Shaping a minibinder to a DUF4440 protein

The surface this binder covers is a patch of methionines and aromatic rings, bordered by loops that offer backbone groups, small polar side chains and acidic residues. It belongs to a DUF4440 domain-containing protein from Actinomycetes. All structures and binding effects described here are predicted by computation, not measured at the bench.

The target sequence: MTEQSPFTTTPFTPTPEETRTLLDWFDRYDEYARRNDTGAMADVARFPLTVTTNDSRGECVTQEWDRDTFVQSMSMNGSTAKIDNERRPFFLDSDLAVVITDSTVTGEDGTHHMRYADVMAKVGGEWRFTHMIQAGWGDMLLQYQAA

The starting binder, 76 residues in three helices: MSKEEREAIRKEVDELISEAIKLAKEAGNPEFTIFFHDKQKFAKQMPDEQFDENADNILMNAHIFAATAEVLLANA

Folding the sequences together gives this model.
């Protein structure tokens, strides 16, 4: 499409169909995650995948992951808790969006909340993760580098 | 994977995550304590076929959880 100029006459607003398509995409991704199907999860990311977080000292941690690192990390992504995701997509254009997720996690140890962001882009006409942004995981993420 | 091999790896994973839980509690970090508890339950409930396919990665993550908990305690 020809709408990929940085300059427009009006602010971009997605159609209801564009919004629904991206939210439906996330519903399918959530099913992969519920099954802990790390292959299916990896197939919908673009690699290298950028991951940004911060550590307990408040320092920014940014890594680029290959597919193997993603699959390794996600092998324990599964959960026994009930996870309810609320997603708010913010389209920059029809092919590029930032999606904020507010996750409510309810387990036998209680309920807690997480917020994270994903940068989504169309690659070959298909939505893919390009950047995952999650606060508070830096101390753990650094352990994957120390391997 | 033989049944004996699986049982040995399951035990090692459980022990590593138990250590992570212990250290996160000692560090006064309830968020990671809850996270590690959930991962321990997830690993215990994982069907054998899924476990066999992912065993090396599961064990590596368990080591990472324990190492992370050591950092949490050191910084507490």
């Amino acid at each position: 499409m020809t709408e990929q100029s940085p300059f427009t006459t009006t602010p971009f607003t997605p159609t209801p169909e564009e919004t629904r398509t991206l939210l439906d995409w996330f519903d399918r991704y959530d099913e992969y995650a519920r099954r802990n199907d790390t292959g299916a999860m990896a197939d919908v990311a673009r690699f290298p995948l950028t991951v940004t977080t911060n550590d307990s000292r408040g320092e920014c941690v940014t890594q680029e992951w290959d597919r193997d690192t993603f699959v390794q990390s996600m092998s324990m992504n599964g959960s026994t808790a009930k996870i309810d995701n609320e997603r708010r997509p913010f389209f920059l254009d029809s092919d590029l969006a930032v999606v904020i997720t507010d996750s409510t996690v309810t387990g036998e140890d209680g309920t807690h909340h997480m917020r994270y962001a994903d940068v989504m882009a169309k690659v070959g006409g298909e939505w893919r993760f390009t950047h995952m942004i999650q606060a508070g995981w830096g101390d753990m993420l650094l352990q994957y580098q120390a391997a | 994977m033989s049944k004996e091999e699986r049982e040995a790896i399951r035990k090692e994973v459980d022990e590593l995550i138990s250590e992570a839980i212990k250290l996160a509690k000692e560090a006064g970090n309830p968020e990671f304590t809850i996270f590690f508890h959930d991962k321990q339950k997830f690993a215990k409930q994982m069907p054998d076929e899924q476990f066999d396919e992912n065993a090396d990665n599961i064990l590596m993550n368990a080591h990472i959880f324990a190492a992370t908990a050591e950092v949490l305690l050191a910084n507490a």

On the binder's second helix, Phe32 and Phe35 rest against the target's Trp137 and Met140, while Asp38 and Lys39 hydrogen-bond to the target loop running from Met76 to Thr80. The third helix covers the target's Gln72, Met76 and helical residues from Asp139 to Tyr144. Every mutant is made from the working design, the best binder so far, and compared with it.

What happens if the binder's Phe32 goes to Arg and Phe36 to Asp? The pair is predicted to be very harmful. Both rings lie against the target's Met140, with Phe32 also on Trp137, and the mutant cannot be placed reliably. Charged groups are probably poor partners for this greasy patch.

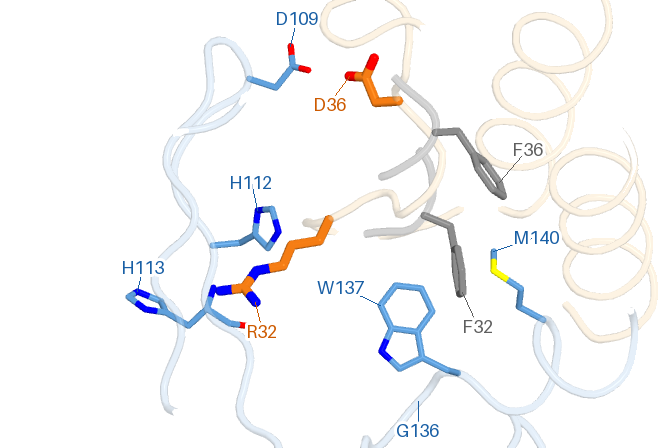
Phe32 to Arg and Phe36 to Asp, overlaid on the earlier pose, with old side chains gray, new ones orange and target residues, including Trp137 and Met140, blue. Throughout, dashed lines are the polar contacts of just the one model drawn; the text counts only contacts that most of the models share.

What about Gln50 to Glu, Asn57 to Ile and Asn61 to Phe, on the third helix? These too are predicted to be very harmful. Asn61 hydrogen-bonds to the target's Ser75, Tyr144 and Gln72 backbone, Asn57 touches that same glutamine, and Gln50 is peripheral. With no dependable model of the mutant complex, we cannot assign blame.

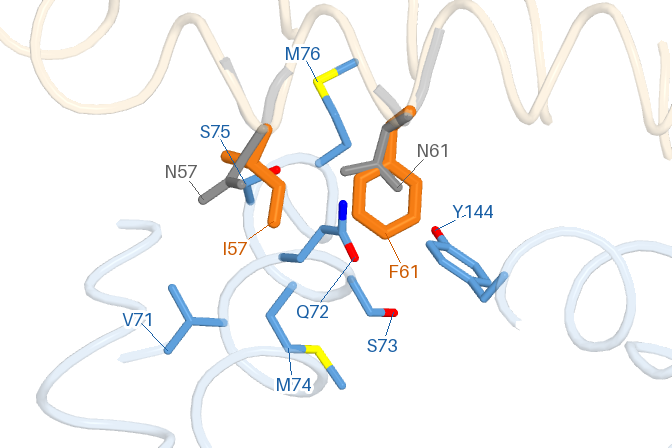
Asn61 to Phe and Asn57 to Ile, overlaid on the earlier pose, near target Gln72, Ser75 and Tyr144.

How does the binder take Asp38 to Ser, Asn57 to Leu and Thr68 to Val? The set is predicted to be harmless, with no gain, so it is not kept. Ser38 gives up hydrogen bonds to the target's Ser79 and Thr80, and Leu57 only grazes target Gln72. New contacts, including Val68 with target Gln143, may compensate.

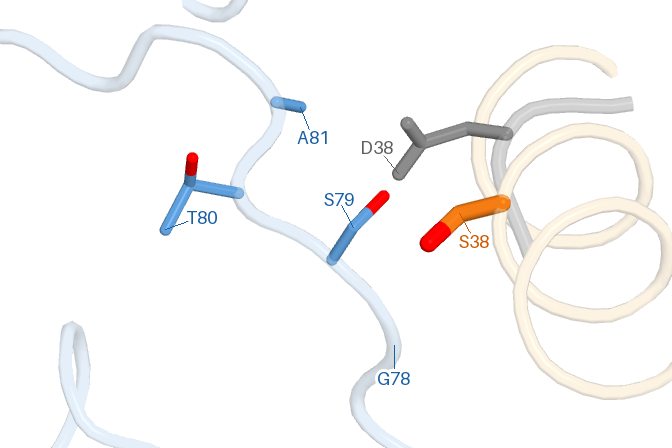
Asp38 to Ser beside the target's Ser79 and Thr80.

And Asp38 to Phe, together with Phe65 to Ser? This mutant is predicted to be severely harmful, and its placement is uncertain. Phenylalanine cannot reproduce the aspartate's hydrogen bonds to the target loop, and serine offers little to replace a ring lying on target Met76 and Met140.

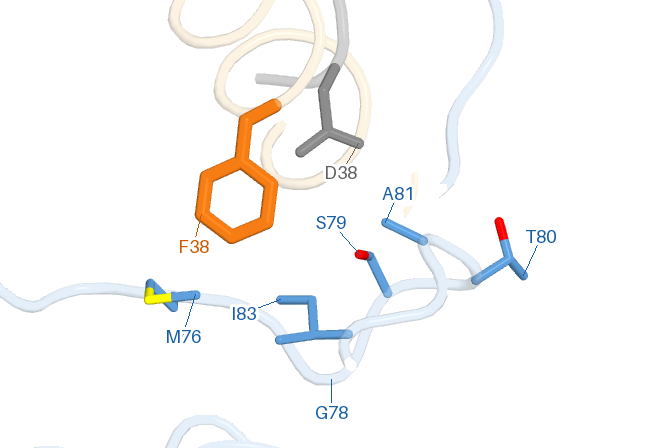
Asp38 to Phe near the target's Gly78, Ser79 and Thr80.

What follows from Pro30 to Leu, His37 to Arg and Phe42 to Tyr? Together they are predicted to be helpful, and all enter the working design. Arg37 forms a salt bridge with the target's Asp109, which histidine hardly reaches. Tyr42 hydrogen-bonds to target Asn36, where phenylalanine only packs, while Leu30 finds no steady partner. The new polar links are plausible causes, though neither is tested alone.

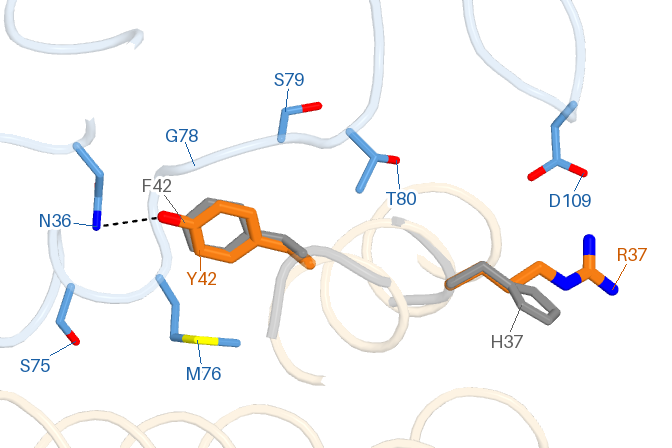
Phe42 to Tyr and His37 to Arg, with target Asn36, Ser79 and Asp109.

Where do Phe32 to Gln, Lys39 to His and Asn75 to Phe lead? They are predicted to be very harmful, leaving no trustworthy bound arrangement. Asn75 is marginal beforehand, so the likelier costs are the ring on target Trp137 and the lysine's hydrogen bonds to the target backbone at Met76, Asn77 and Gly78.

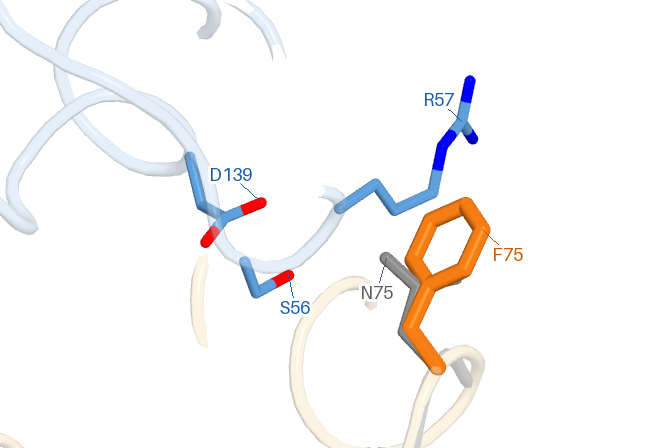
Asn75 to Phe, overlaid on the earlier pose, near target Ser56, Arg57 and Asp139.

What would you expect from Met60 to Lys with Thr68 to Val? The prediction is strongly harmful. Met60 lies against the target's Gln72 and Ala147, which lysine scarcely meets. Val68 keeps the threonine's partners and appears in the earlier harmless mutant, so suspicion falls on Lys60.

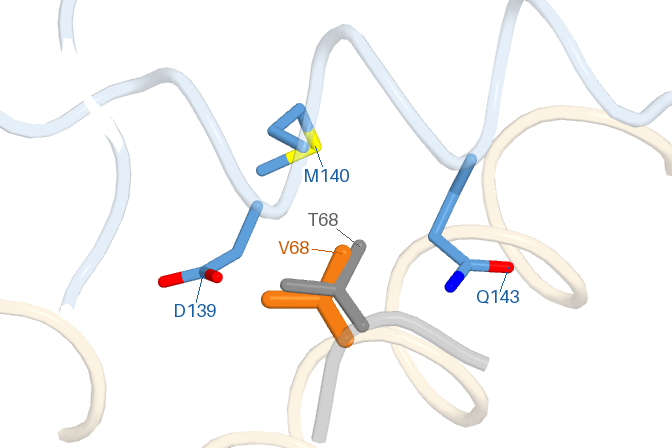
Thr68 to Val beside the target's Asp139, Met140 and Gln143.

How do Phe32 to Ile, Met60 to Thr and Ile64 to Asn fare? They are predicted to be harmful. Ile32 keeps the target's Trp137 but loses Met140, and Thr60 only brushes target Gln72. Asn64 still meets target Gln143 and Tyr144, though an amide may suit that aromatic neighbour less well.

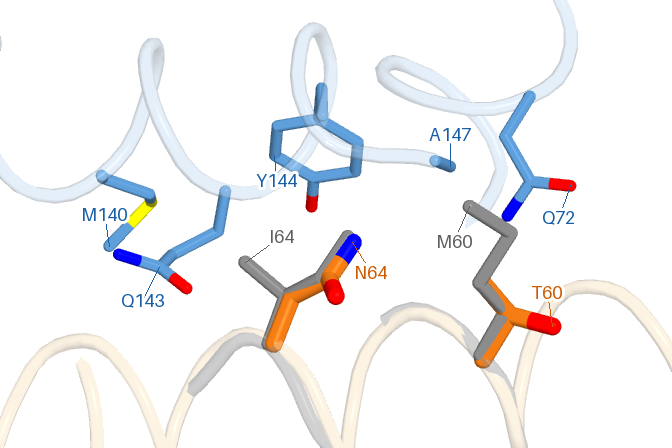
Ile64 to Asn and Met60 to Thr, with target Gln72, Gln143 and Tyr144.

What if Phe32 to Ile comes with Phe65 to Ala instead? This pair is predicted to be harmless, and the working design stands. Ala65 loses the target's Met76 and Met140, but the binder's Phe36 picks up Met140, perhaps compensating. The result also suggests that the previous mutant suffers at position 60 or 64.

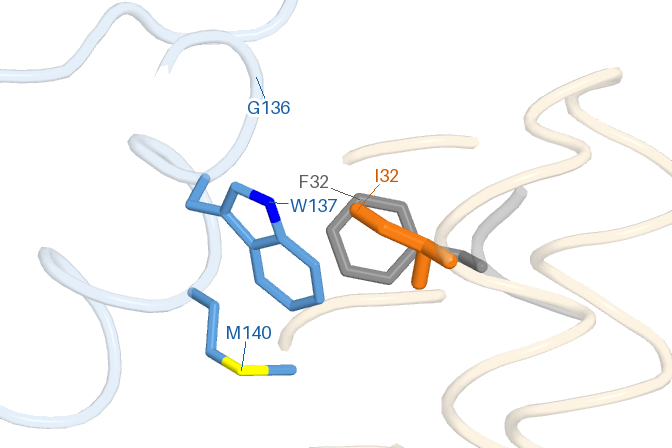
Phe32 to Ile near the target's Trp137 and Met140.

What comes of Ala43 to Val with Asn61 to Phe? The combination is predicted to be helpful, and both changes are kept. Valine reaches the target's Met76, which alanine only skims. Phe61 trades the asparagine's hydrogen bonds for packing against target Gln72, Ser73, Met76 and Tyr144. Fuller nonpolar cover around that methionine may repay the trade. Notice that Phe61 also appears in a very harmful mutant, so its company matters.

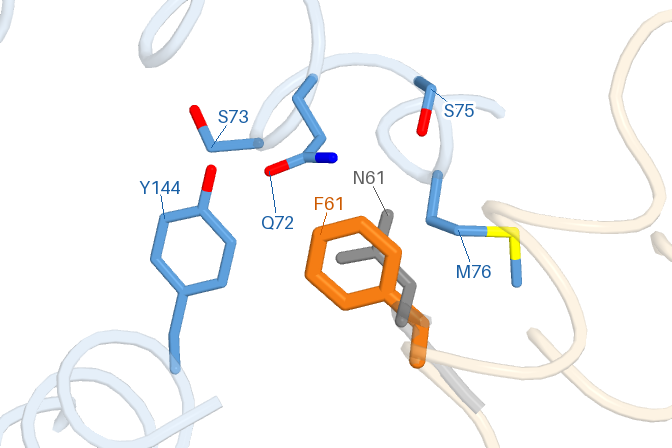
Asn61 to Phe among the target's Gln72, Ser73, Met76 and Tyr144.

How about Ile34 to Asp and Asn57 to Gln? These are predicted to be very harmful. The contacts do not explain it, since Asp34 still touches the target's His112 and Gln57 keeps a hydrogen bond to target Gln72. Possibly a new negative charge is unwelcome near target Asp109.

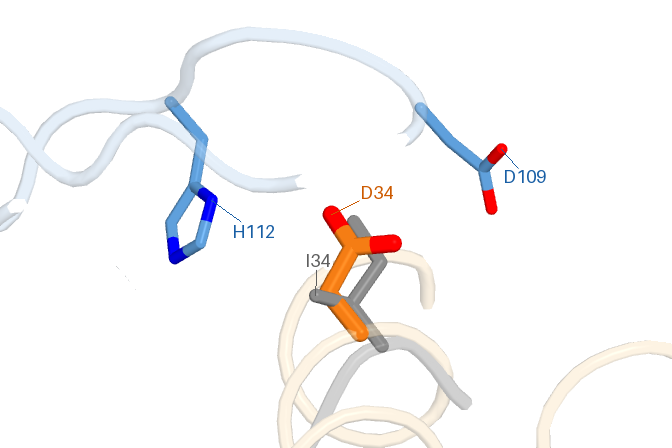
Ile34 to Asp beside the target's Asp109 and His112.

What do Phe61 to Leu, Ile64 to Tyr and Phe65 to His do? Their joint effect is predicted to be severely harmful. Leu61 loses the target's Gln72, yet the changed positions otherwise keep their partners. Contacts alone say little here, and shape or polarity may be responsible.

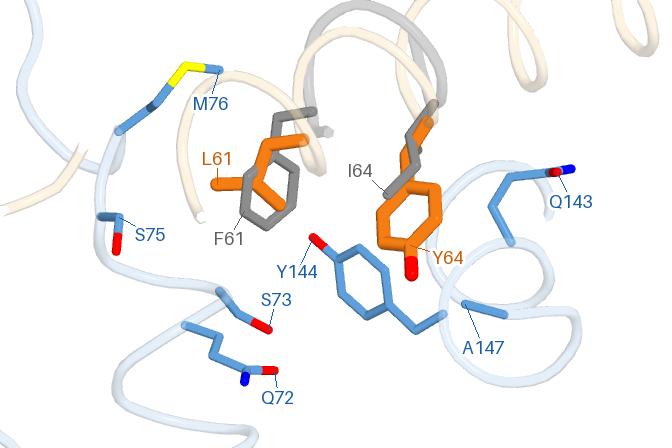
Phe61 to Leu and Ile64 to Tyr, with target Met76, Gln143 and Tyr144.

What is your guess for Glu5 to Lys, Glu31 to Met and Ala67 to Gly? They are predicted to be helpful, and the mutant becomes the working design. Glu31 hardly reaches the target's Trp137, whereas the flexible, nonpolar methionine settles against target His112, Gly136 and Trp137. Lys5 has no steady target partner and Gly67 retreats from target Gln143, making Met31 the likeliest contributor. A salt bridge also appears between the binder's Lys25 and target Asp109.

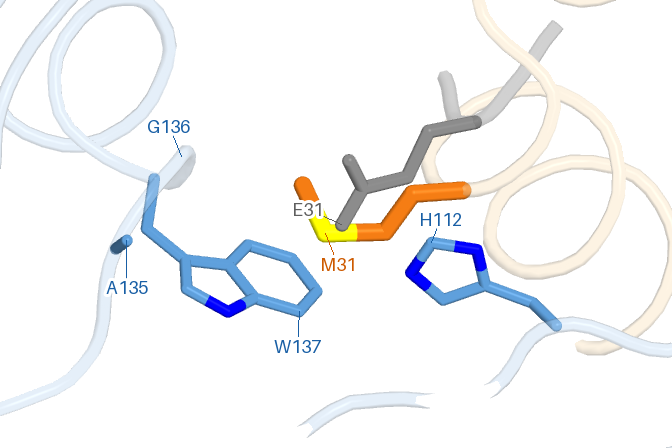
Glu31 to Met near the target's His112, Gly136 and Trp137.

Suppose we change Lys39 to Tyr and Thr68 to Ile: what then? The result is predicted to be very harmful. Tyrosine still lies against the target's Met76 but loses the lysine's hydrogen bonds to the Met76 and Gly78 backbone. An amino group suits exposed carbonyls, which may explain the cost, although Ile68, now touching target Gln143, could share the blame.

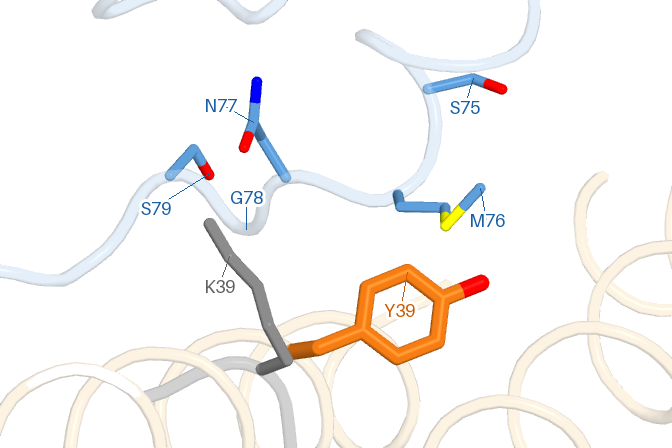
Lys39 to Tyr beside the target's Met76, Asn77 and Gly78.

At the interface's edges, what of Leu30 to Val, Val71 to Ala and Asn75 to Ile? These are predicted to be harmful. Shortening position 30 loses the target's Asp109, shortening position 71 loses its Asp139, and Ile75 replaces a hydrogen bond to target Ser56 with packing. Small losses at the rim may add up.

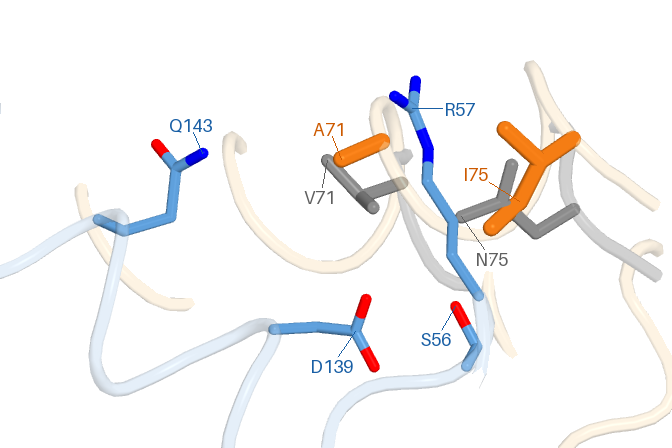
Asn75 to Ile and Val71 to Ala, with target Ser56, Arg57 and Asp139.

How does the design respond to Met31 to Glu, Asp38 to Ser and Thr68 to Val? Harmful is again the prediction. Glu31 gains a hydrogen bond to the target's Trp137 but loses Gly136. Ser38 bonds to target Ser79 and Thr80 but loses Ala81. Since Ser38 and Val68 are tolerated in an earlier setting, losing the methionine is a reasonable suspect.

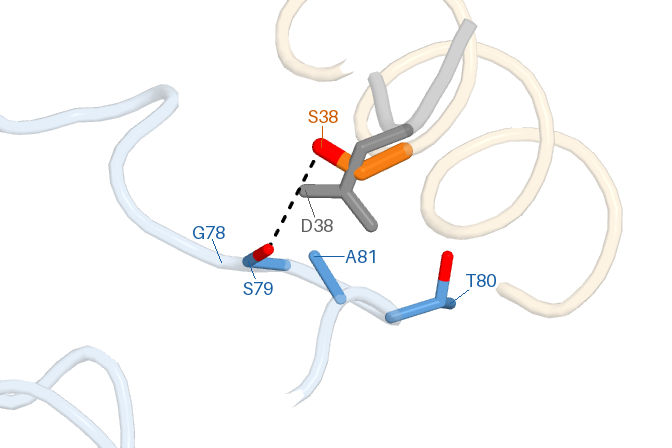
Asp38 to Ser near the target's Ser79, Thr80 and Ala81.

What happens with Leu30 to Tyr, Ile58 to Tyr and Thr68 to Leu? The larger side chains are predicted to be very harmful together. Tyr58 gains packing against the target's Ser75 and Met76, Leu68 keeps the threonine's partners, and Tyr30 only skims target Asp109. The binder's Lys25 loses its salt bridge, and its Phe32 loses target Met140, so added bulk may disturb the wider fit.

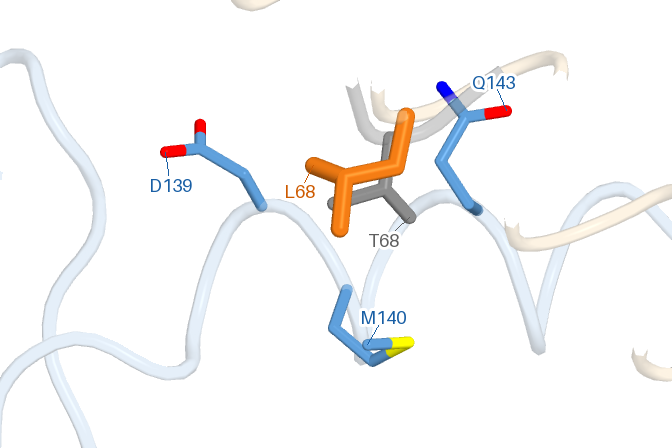
Thr68 to Leu beside the target's Asp139, Met140 and Gln143.

And Phe61 to Met, Phe65 to Val and Thr68 to Ile? This set is predicted to be strongly harmful. Met61 loses the target's Ser73 and Met76 and barely reaches Tyr144, while Val65 leaves both target methionines. Ile68 adds target Gln143, apparently too little to offset removing both rings.

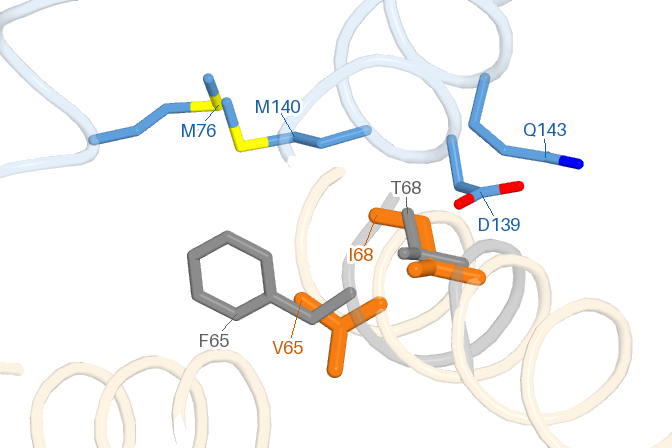
Thr68 to Ile and Phe65 to Val, with target Met76, Met140 and Gln143.

The best design overall carries Glu5 to Lys, Pro30 to Leu, Glu31 to Met, His37 to Arg, Phe42 to Tyr, Ala43 to Val, Asn61 to Phe and Ala67 to Gly. It is predicted to be far better than the start, with a confidently modelled interface.

Its sequence: MSKEKREAIRKEVDELISEAIKLAKEAGNLMFTIFFRDKQKYVKQMPDEQFDENADNILMFAHIFAGTAEVLLANA

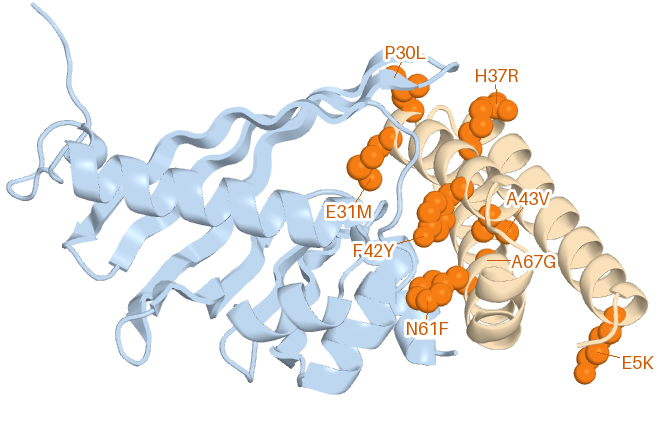
The whole final complex, with the target pale blue, the binder pale orange and side chains that differ from the start as orange spheres.

So what does this target want from a binder? The predictions favor nonpolar cover at the centre: Met31, Phe32 and Phe35 around the target's Trp137, and Met60, Phe61 and Ile64 around its Tyr144, with Phe61 also reaching Met76. The binder's Phe65 spans both target methionines, though one mutant does without it.

Around that centre, they favor matched polar groups: Lys39 and, less strictly, Asp38 for the target loop from Met76 to Ala81, and Arg37 and Lys25 for the acidic loop holding target Asp109. They disfavor mutants that put charged or polar side chains at binder positions 32, 34, 36 or 60, rings at 38 or 39, or anything larger than valine at 68. Because the changes come in groups, each preference remains an inference.